Researcher: How does a small protein grip a site where exposed leucine and phenylalanine sit among charged side chains, all competing with water? The site belongs to an HTH cro/C1-type domain-containing protein from Burkholderia, and the binder is an 85-residue minibinder.

The target sequence is: MPQHNAAMPKPKSEKSIAFSKRLKHAVKNTVGRALRPKEFILEFQFRHHGEPVSTQAIYKWLNGTVIPKSENMATLVEWLKVDEHWLRYGPSPSAANPQAGSRDTKYPLQQETIELATKIESLSPNDRHMMEELVDRLYDGPPKPRDD

The starting binder is: DSKEEREARREYYIQQFLVDYKKLQRLLKPDDPFLDKVEESIRELAKAEEDEDADEEELEELMKKLLKAMEKKLKEAEEEKEKKQ

Co-folded model of the target and the binder:
């Protein structure tokens, strides 16, 4: 009797999918909206100084099929102003580190967001309450996945 | 000409403009406003593939103007580099 048919996990594919999600998140934070694939390709090409990268290769980054090589990664890091280790590998695994339980650590906050939060915390109690109410009115829940 | 032929021609020119953009990027200062103008023109051309109401004659004129401007600027930049050598 043969051994069971174990599912063959694709760890590299899972890492590439996670990279794609971090990449799209970083783009949205930097640009202020999601980019269509053709828009992303142009913005990368405008900024890339190394060897030309095919459109197909760039689509594979977005599709979660491939993680870019070092020189292409460097262009993304410089453009998106993110930590290279985070973009490449994601957040470090927490081994009993309680920091992971206090905030959503999957995507680190941008510096601008931290500065805004600091300003809001310095407001008078009444002003802070008004800002919280305004944010609640404008906030429509987690970002919707859209390609515009 | 067909829609397919127009789209293929536009994609061909966008790729050629990117090649010339890369040459200019190496020859010009990083903040040269000409680079910004080229980028915006290429974005406009690429955006037109989504717009079924796009004015094809207006897009063709944009491509011709960009082609002339990039050829002139590239020639000038290459000649200036040769004089300094």
């Amino acid at each position: 009797m043969p051994q069971h048919n174990a599912a063959m996990p694709k760890p590299k594919s899972e890492k590439s999918i996670a990279f794609s999600k971090r990449l799209k998140h970083a783009v949205k934070n930097t640009v202020g909206r999601a980019l269509r694939p053709k828009e992303f390709i142009l913005e990368f090409q405008f900024r890339h100084h190394g060897e030309p990268v095919s459109t197909q290769a760039i689509y594979k980054w977005l599709n979660g099929t491939v993680i870019p090589k070092s020189e292409n990664m460097a262009t993304l890091v410089e453009w998106l102003k993110v930590d290279e280790h985070w973009l490449r590998y994601g957040p470090s695994p927490s081994a009993a580190n309680p920091q992971a339980g206090s905030r959503d650590t999957k995507y680190p906050l941008q510096q601008e967001t931290i500065e805004l939060a600091t300003k809001i915390e310095s407001l008078s109690p009444n002003d802070r309450h008004m800002m919280e109410e305004l944010v609640d009115r404008l906030y429509d829940g987690p970002p919707k996945p859209r390609d515009d | 000409d067909s829609k397919e032929e127009r789209e293929a021609r536009r994609e061909y020119y966008i790729q050629q403009f990117l090649v010339d953009y890369k040459k200019l990027q190496r020859l010009l200062k990083p903040d040269d406003p000409f680079l910004d103008k080229v980028e915006e023109s290429i974005r406009e051309l690429a955006k037109a593939e989504e717009d079924e109401d796009a004015d094809e004659e207006e897009l063709e004129e944009l491509m011709k103007k960009l082609l002339k401007a990039m050829e002139k600027k590239l020639k000038e930049a290459e000649e200036e580099k040769e004089k300094k050598q």

Modeller: Structures and outcomes here are computed rather than measured, each effect coming from a comparison of predicted interfaces. Every round mutates the baseline, the best binder so far. Residues are the binder's unless I call them the target's.

Researcher: Round one changes Glu39 to Ser and Arg43 to Tyr in the binder's second helix. Both original residues touch target Phe46, and Arg43 forms a salt bridge with target Glu43, though it lies near target Arg47. What happens?

Modeller: Computed binding goes down sharply. Ser39 keeps its contact, while Tyr43 hydrogen-bonds to target Arg33 and lies against target Glu39, Leu42 and Glu43. Losing the salt bridge may be the cost, but the mutations are not separated.

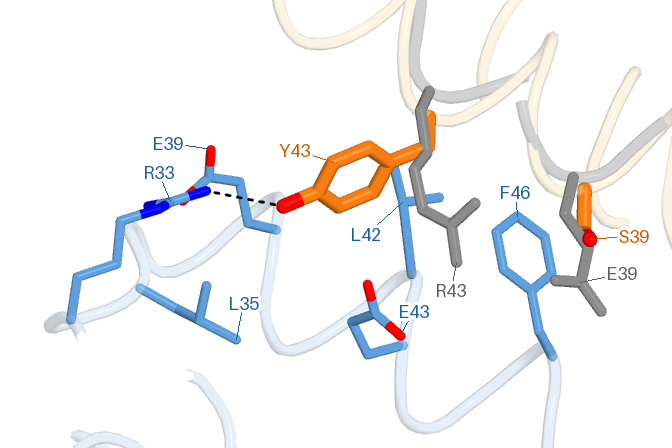
Arg43 to Tyr and Glu39 to Ser, with old side chains gray, new ones orange, and target residues including Arg33, Glu43 and Phe46 blue. Here and below, any dashes link polar atoms that lie close in one sampled model; a bond that most other predictions lack is treated as absent in the text.

Researcher: What if Arg43 to Tyr comes with Ile14 to Phe and Gln15 to Asp, in the first helix? Ile14 grazes target Leu42, and Gln15 has no steady partner.

Modeller: That ranks far lower. Tyr43 hydrogen-bonds to target Glu43, Phe14 only brushes target Lys38, and Asp15 stays unengaged. Tyr21 loses its hydrogen bond to the target backbone. A neutral hydroxyl may replace arginine's charge poorly here.

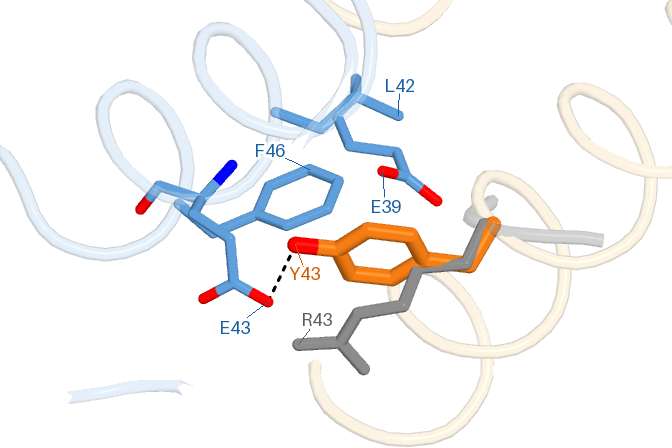
Arg43 to Tyr beside target Glu39, Leu42, Glu43 and Phe46.

Researcher: And Arg43 to Tyr with Arg26 to Leu, at a first-helix position without steady target contact?

Modeller: It scores far below the baseline. Tyr43 rests only on target Leu42, and both Tyr21 and Gln25 lose their hydrogen bonds to the backbone of target Phe46. Since Leu26 finds no partner, the tyrosine is the likelier cause.

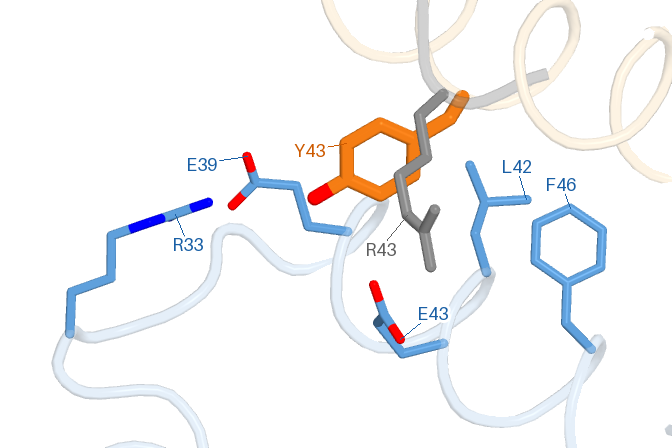
Arg43 to Tyr near target Leu42, Glu43 and Phe46.

Researcher: Round four pairs Gln15 to Asp with Glu50 to Ala. Glu50, on the second helix, forms a salt bridge with target Arg36. How does that compare?

Modeller: It ranks about level, so the baseline stays. Ala50 still touches target Arg36, which gains a hydrogen bond to the backbone of binder Ala46. That may offset the missing charge pair.

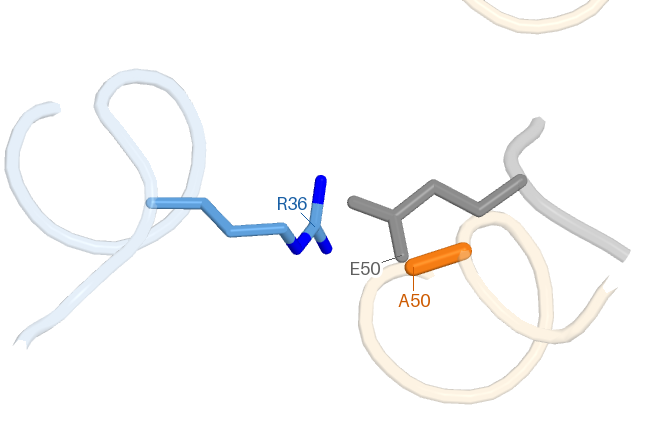
Glu50 to Ala beside target Arg36.

Researcher: What about Ile14 to Phe, Arg26 to Leu and Arg43 to Tyr together? Of the three originals, only Arg43 has substantial contacts.

Modeller: Computed binding goes down a long way. Tyr43 lies against target Glu39 and Leu42, and Phe14 hardly reaches target Lys38. Both hydrogen bonds to the backbone of target Phe46 vanish again, and new contacts elsewhere apparently cannot compensate.

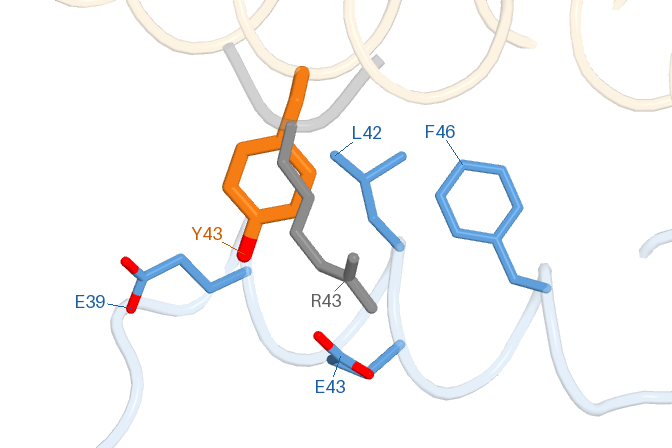
Arg43 to Tyr with target Glu39, Leu42, Glu43 and Phe46.

Researcher: Round six makes Gln25 to Phe, Ala46 to Gly and Glu50 to Asp. Gln25, on the first helix, hydrogen-bonds to target His49 and the backbone of target Phe46. Ala46 grazes target Leu42, and Glu50 pairs with target Arg36. The result?

Modeller: The variant ranks far lower, with no reliable binding arrangement to inspect. Phenylalanine cannot make glutamine's hydrogen bonds, glycine tends to loosen helices, and aspartate has less reach, so any could contribute.

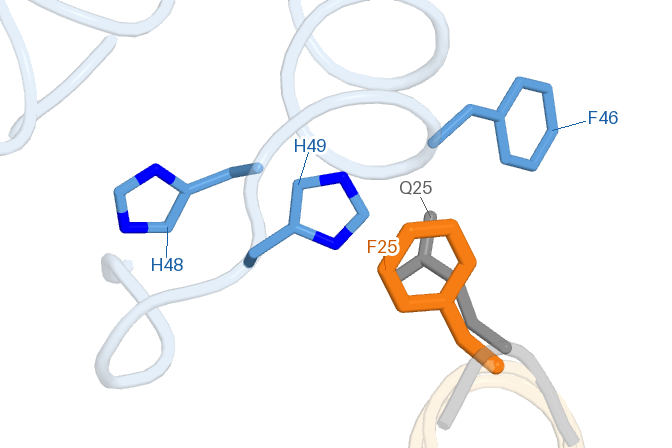
Gln25 to Phe near target Phe46, His48 and His49, with the variant laid onto the earlier design's pose.

Researcher: Next are Val19 to Met, at a first-helix position with no steady partner, and Ala46 to Val, at the edge of target Leu42. What follows?

Modeller: Computed binding goes up, and both mutations enter the baseline. Val46 packs against target Leu42, and its backbone hydrogen-bonds to target Arg36. Met19 makes no lasting contact, so valine's extra nonpolar bulk is the likelier explanation, though it is not isolated.

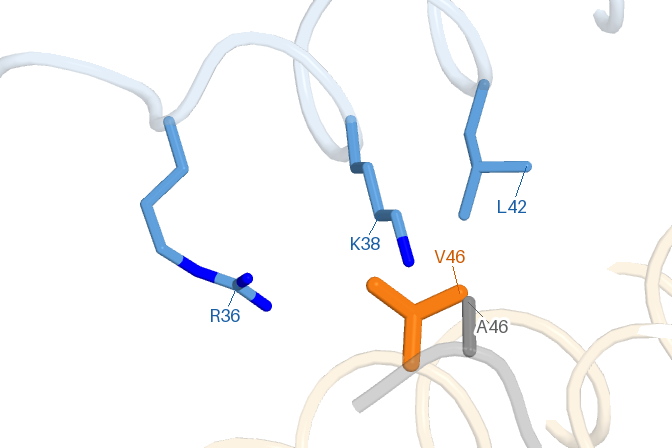
Ala46 to Val beside target Arg36, Lys38 and Leu42.

Researcher: On that baseline, what about Glu11 to Asp, Tyr21 to Leu and Arg26 to Glu, all in the first helix? Glu11 pairs with target Lys38, Tyr21 touches target Phe46 and bonds to its backbone, and Arg26 is free.

Modeller: This scores far below the baseline and cannot be placed confidently on the target. Removing tyrosine's ring and hydroxyl is one plausible cause, alongside the shortened acid and the reversed charge.

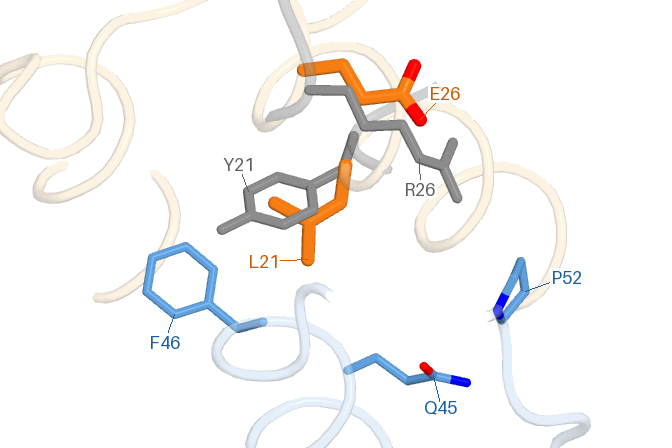
Tyr21 to Leu and Arg26 to Glu with target Gln45, Phe46 and Pro52.

Researcher: Round nine makes Gln25 to Glu, Glu49 to Lys and Glu50 to Ala. Gln25 holds target Phe46 and His49, while the two second-helix glutamates pair with target Lys38 and Arg36 respectively. Where does it rank?

Modeller: Much lower. Glu25 scarcely meets its partners, Val46 loses its backbone hydrogen bond, and Lys49 puts a positive charge beside target Lys38. Ala50 is tolerated in round four, so the other two mutations seem more responsible.

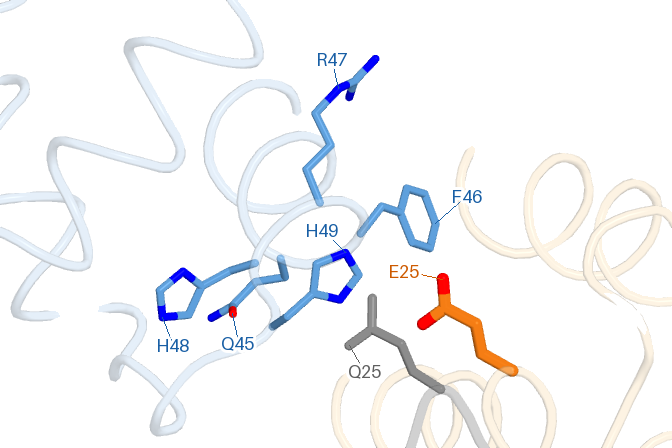
Gln25 to Glu beside target Phe46, His48 and His49.

Researcher: Suppose Gln25 to Leu accompanies Arg43 to Asn? Both originals contact target Phe46, and Arg43 also pairs with target Glu43.

Modeller: Computed binding goes down steeply, and no dependable pose emerges. Leucine has no hydrogen-bonding side chain, and asparagine is short and neutral, so two polar attachments probably disappear together.

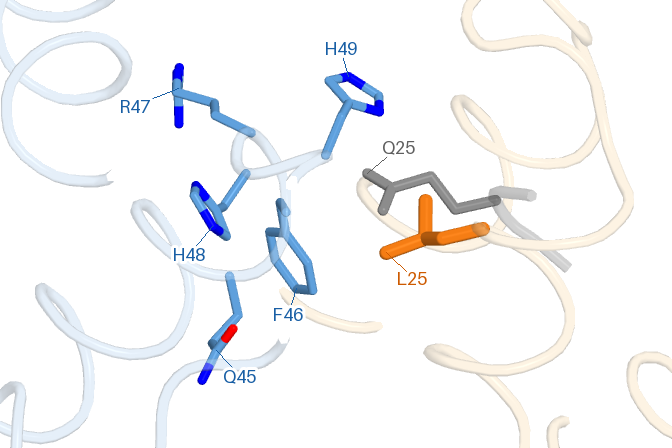
Gln25 to Leu near target Phe46 and His49, with the variant laid onto the earlier design's pose.

Researcher: Round eleven combines Glu11 to Asp, Lys22 to Gly and Arg43 to Phe. Glu11 and Arg43 have their salt bridges, and first-helix Lys22 hydrogen-bonds to the backbone of target Gln45 and His48. How does it fare?

Modeller: It ranks far lower. Asp11 keeps the bridge to target Lys38, but Gly22 loses contact and Phe43 only skims the surface. Losing the two long, positive side chains likely matters most.

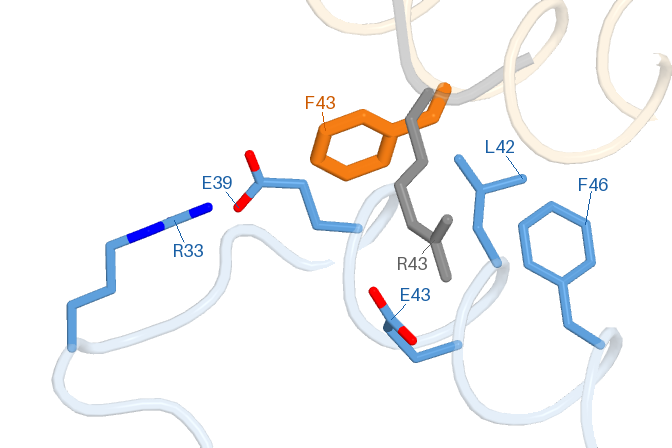
Arg43 to Phe near target Arg33, Glu39, Leu42 and Glu43.

Researcher: What of Lys22 to Glu, Glu39 to Arg and Glu49 to Gln? The originals meet the target backbone, target Phe46 and target Lys38 respectively.

Modeller: The design scores far below the baseline, and the binder shifts. Glu22 bonds to target Thr55, Arg39 still touches target Phe46, and Gln49 and Gln25 lose their partners. Glutamate cannot donate hydrogen bonds to backbone carbonyls as lysine can, which may help explain the movement.

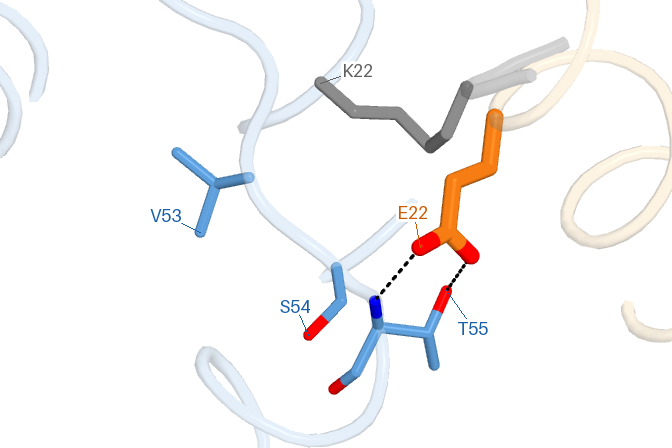
Lys22 to Glu near target Val53, Ser54 and Thr55, with the old binder laid onto the new pose.

Researcher: Round thirteen brings Gln15 to Met, Arg43 to Tyr and Glu50 to Leu. Gln15 now brushes target Thr55, and the others pair with target Glu43 and Arg36. What changes?

Modeller: Computed binding is about unchanged, and the baseline stays. In a shifted pose, Met15 lies on target Pro52 and Thr55, and Leu50 on target Arg36, Lys38 and Glu39. Tyr43 covers target Leu42 and Phe46 and bonds to target Glu43. Broader packing may repay the lost salt bridges, so the effect of Tyr43 seems to depend on context.

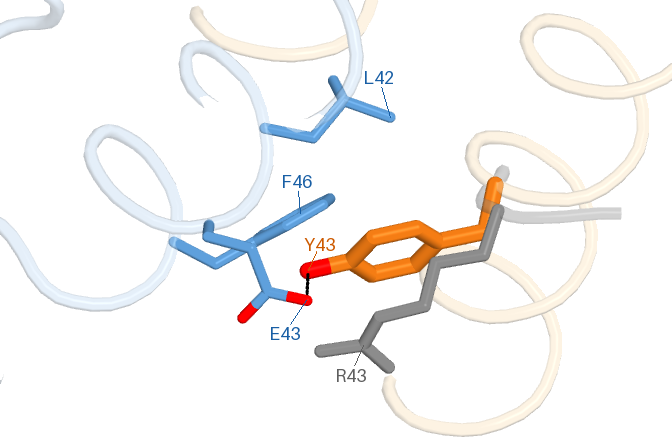
Arg43 to Tyr beside target Leu42, Glu43 and Phe46.

Researcher: And Tyr21 to Leu with Ile42 to Leu? Tyr21 touches and bonds to target Phe46, while second-helix Ile42 rests on target Leu42 and Phe46.

Modeller: That ranks lower. Both leucines keep the packing, but the tyrosine's hydrogen bond goes, as do the backbone bond from Val46 and Gln25's contact with target His49. The missing hydroxyl is a reasonable suspect.

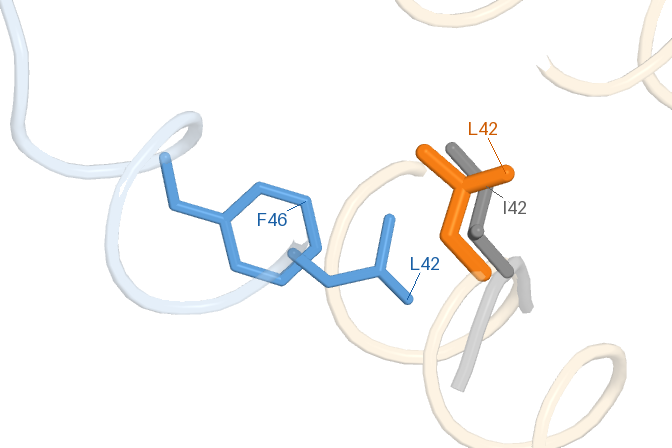
Ile42 to Leu against target Leu42 and Phe46.

Researcher: Round fifteen makes Ile14 to Phe, Arg26 to Leu and Glu39 to Ser. Only Glu39 has a steady contact, with target Phe46. What is the outcome?

Modeller: It scores above the baseline, and all three are carried forward. Phe14 settles on target Lys38, Ile41 and Leu42, although Glu11 loses its salt bridge. Ser39 keeps its contact and Leu26 has none. The ring probably helps by covering nonpolar surface, which it hardly reaches in the earlier variants carrying Tyr43, but the credit remains shared.

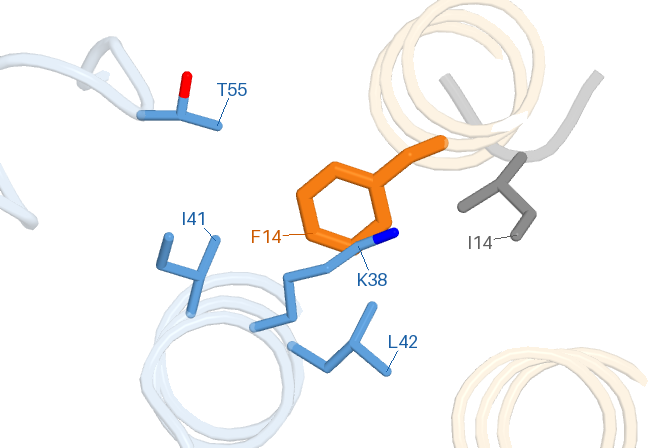
Ile14 to Phe with target Lys38, Ile41, Leu42 and Thr55.

Researcher: From there, what about Lys22 to Arg and Val46 to Ala? Lys22 bonds to the backbone of target Gln45 and His48, and Val46 sits on target Leu42.

Modeller: Computed binding goes down heavily. Arg22 reaches target Gly50 and Pro52 instead, Ala46 only grazes target Leu42, and Phe14 loses target Ile41 and Leu42. Changes in reach and bulk may together unseat the nonpolar cluster, despite the preserved charge.

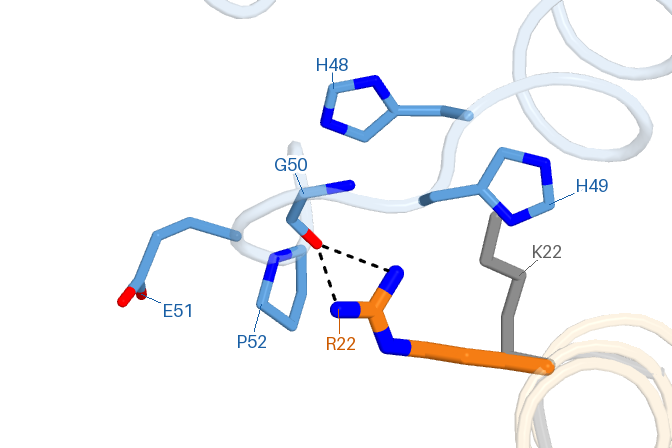
Lys22 to Arg near target His48, Gly50 and Pro52, with the old binder laid onto the new pose.

Researcher: How about Ser39 to Lys, Ile42 to Leu and Glu50 to Lys? Ser39 touches target Phe46, Ile42 touches target Leu42 and Phe46, and Glu50 pairs with target Arg36 near target Glu39.

Modeller: The variant ranks about the same and is not kept. Lys39 and Leu42 preserve the packing, Lys50 still lies against target Arg36, and Val46 gains contact with target Lys38. Relief from repulsion by target Glu39 may balance the lost salt bridge.

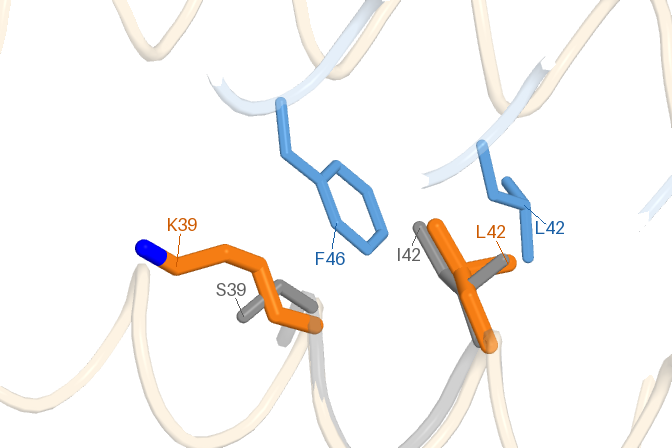
Ile42 to Leu and Ser39 to Lys beside target Leu42 and Phe46.

Researcher: Which design is best overall?

Modeller: The one from round fifteen, carrying Ile14 to Phe, Val19 to Met, Arg26 to Leu, Glu39 to Ser and Ala46 to Val. It ranks far higher than the start, with a confidently predicted interface.

Its sequence is: DSKEEREARREYYFQQFLMDYKKLQLLLKPDDPFLDKVSESIRELVKAEEDEDADEEELEELMKKLLKAMEKKLKEAEEEKEKKQ

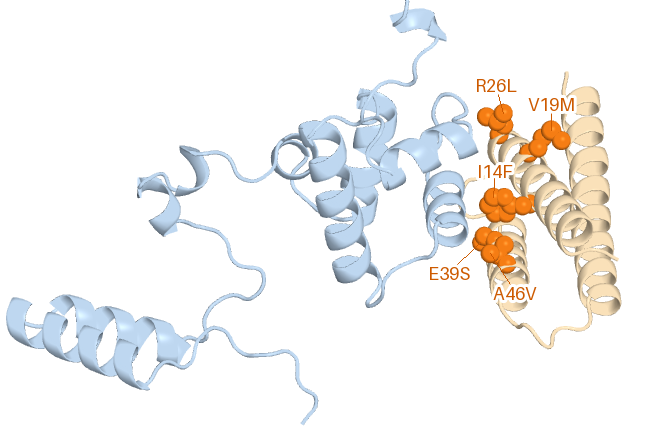
The whole final complex, with the target pale blue, the binder pale orange, and side chains that differ from the start as orange spheres.

Researcher: What does this target want from a binder?

Modeller: The predictions favor nonpolar cover over target Ile41, Leu42 and Phe46, supplied by an aromatic ring at binder position 14, valine at 46, and isoleucine or leucine at 42. Around that patch, they favor the hydrogen-bond donors Lys22 and Gln25 facing the target backbone, Tyr21 against target Phe46, and Arg43 and Glu49 opposite target Glu43 and Lys38. Binder positions 39 and 50 appear more permissive.

They disfavor replacing those donors, placing a positive charge at 49, shrinking 46, or making 43 aromatic without added packing elsewhere. Because every round combines mutations, these preferences for individual positions remain inferences.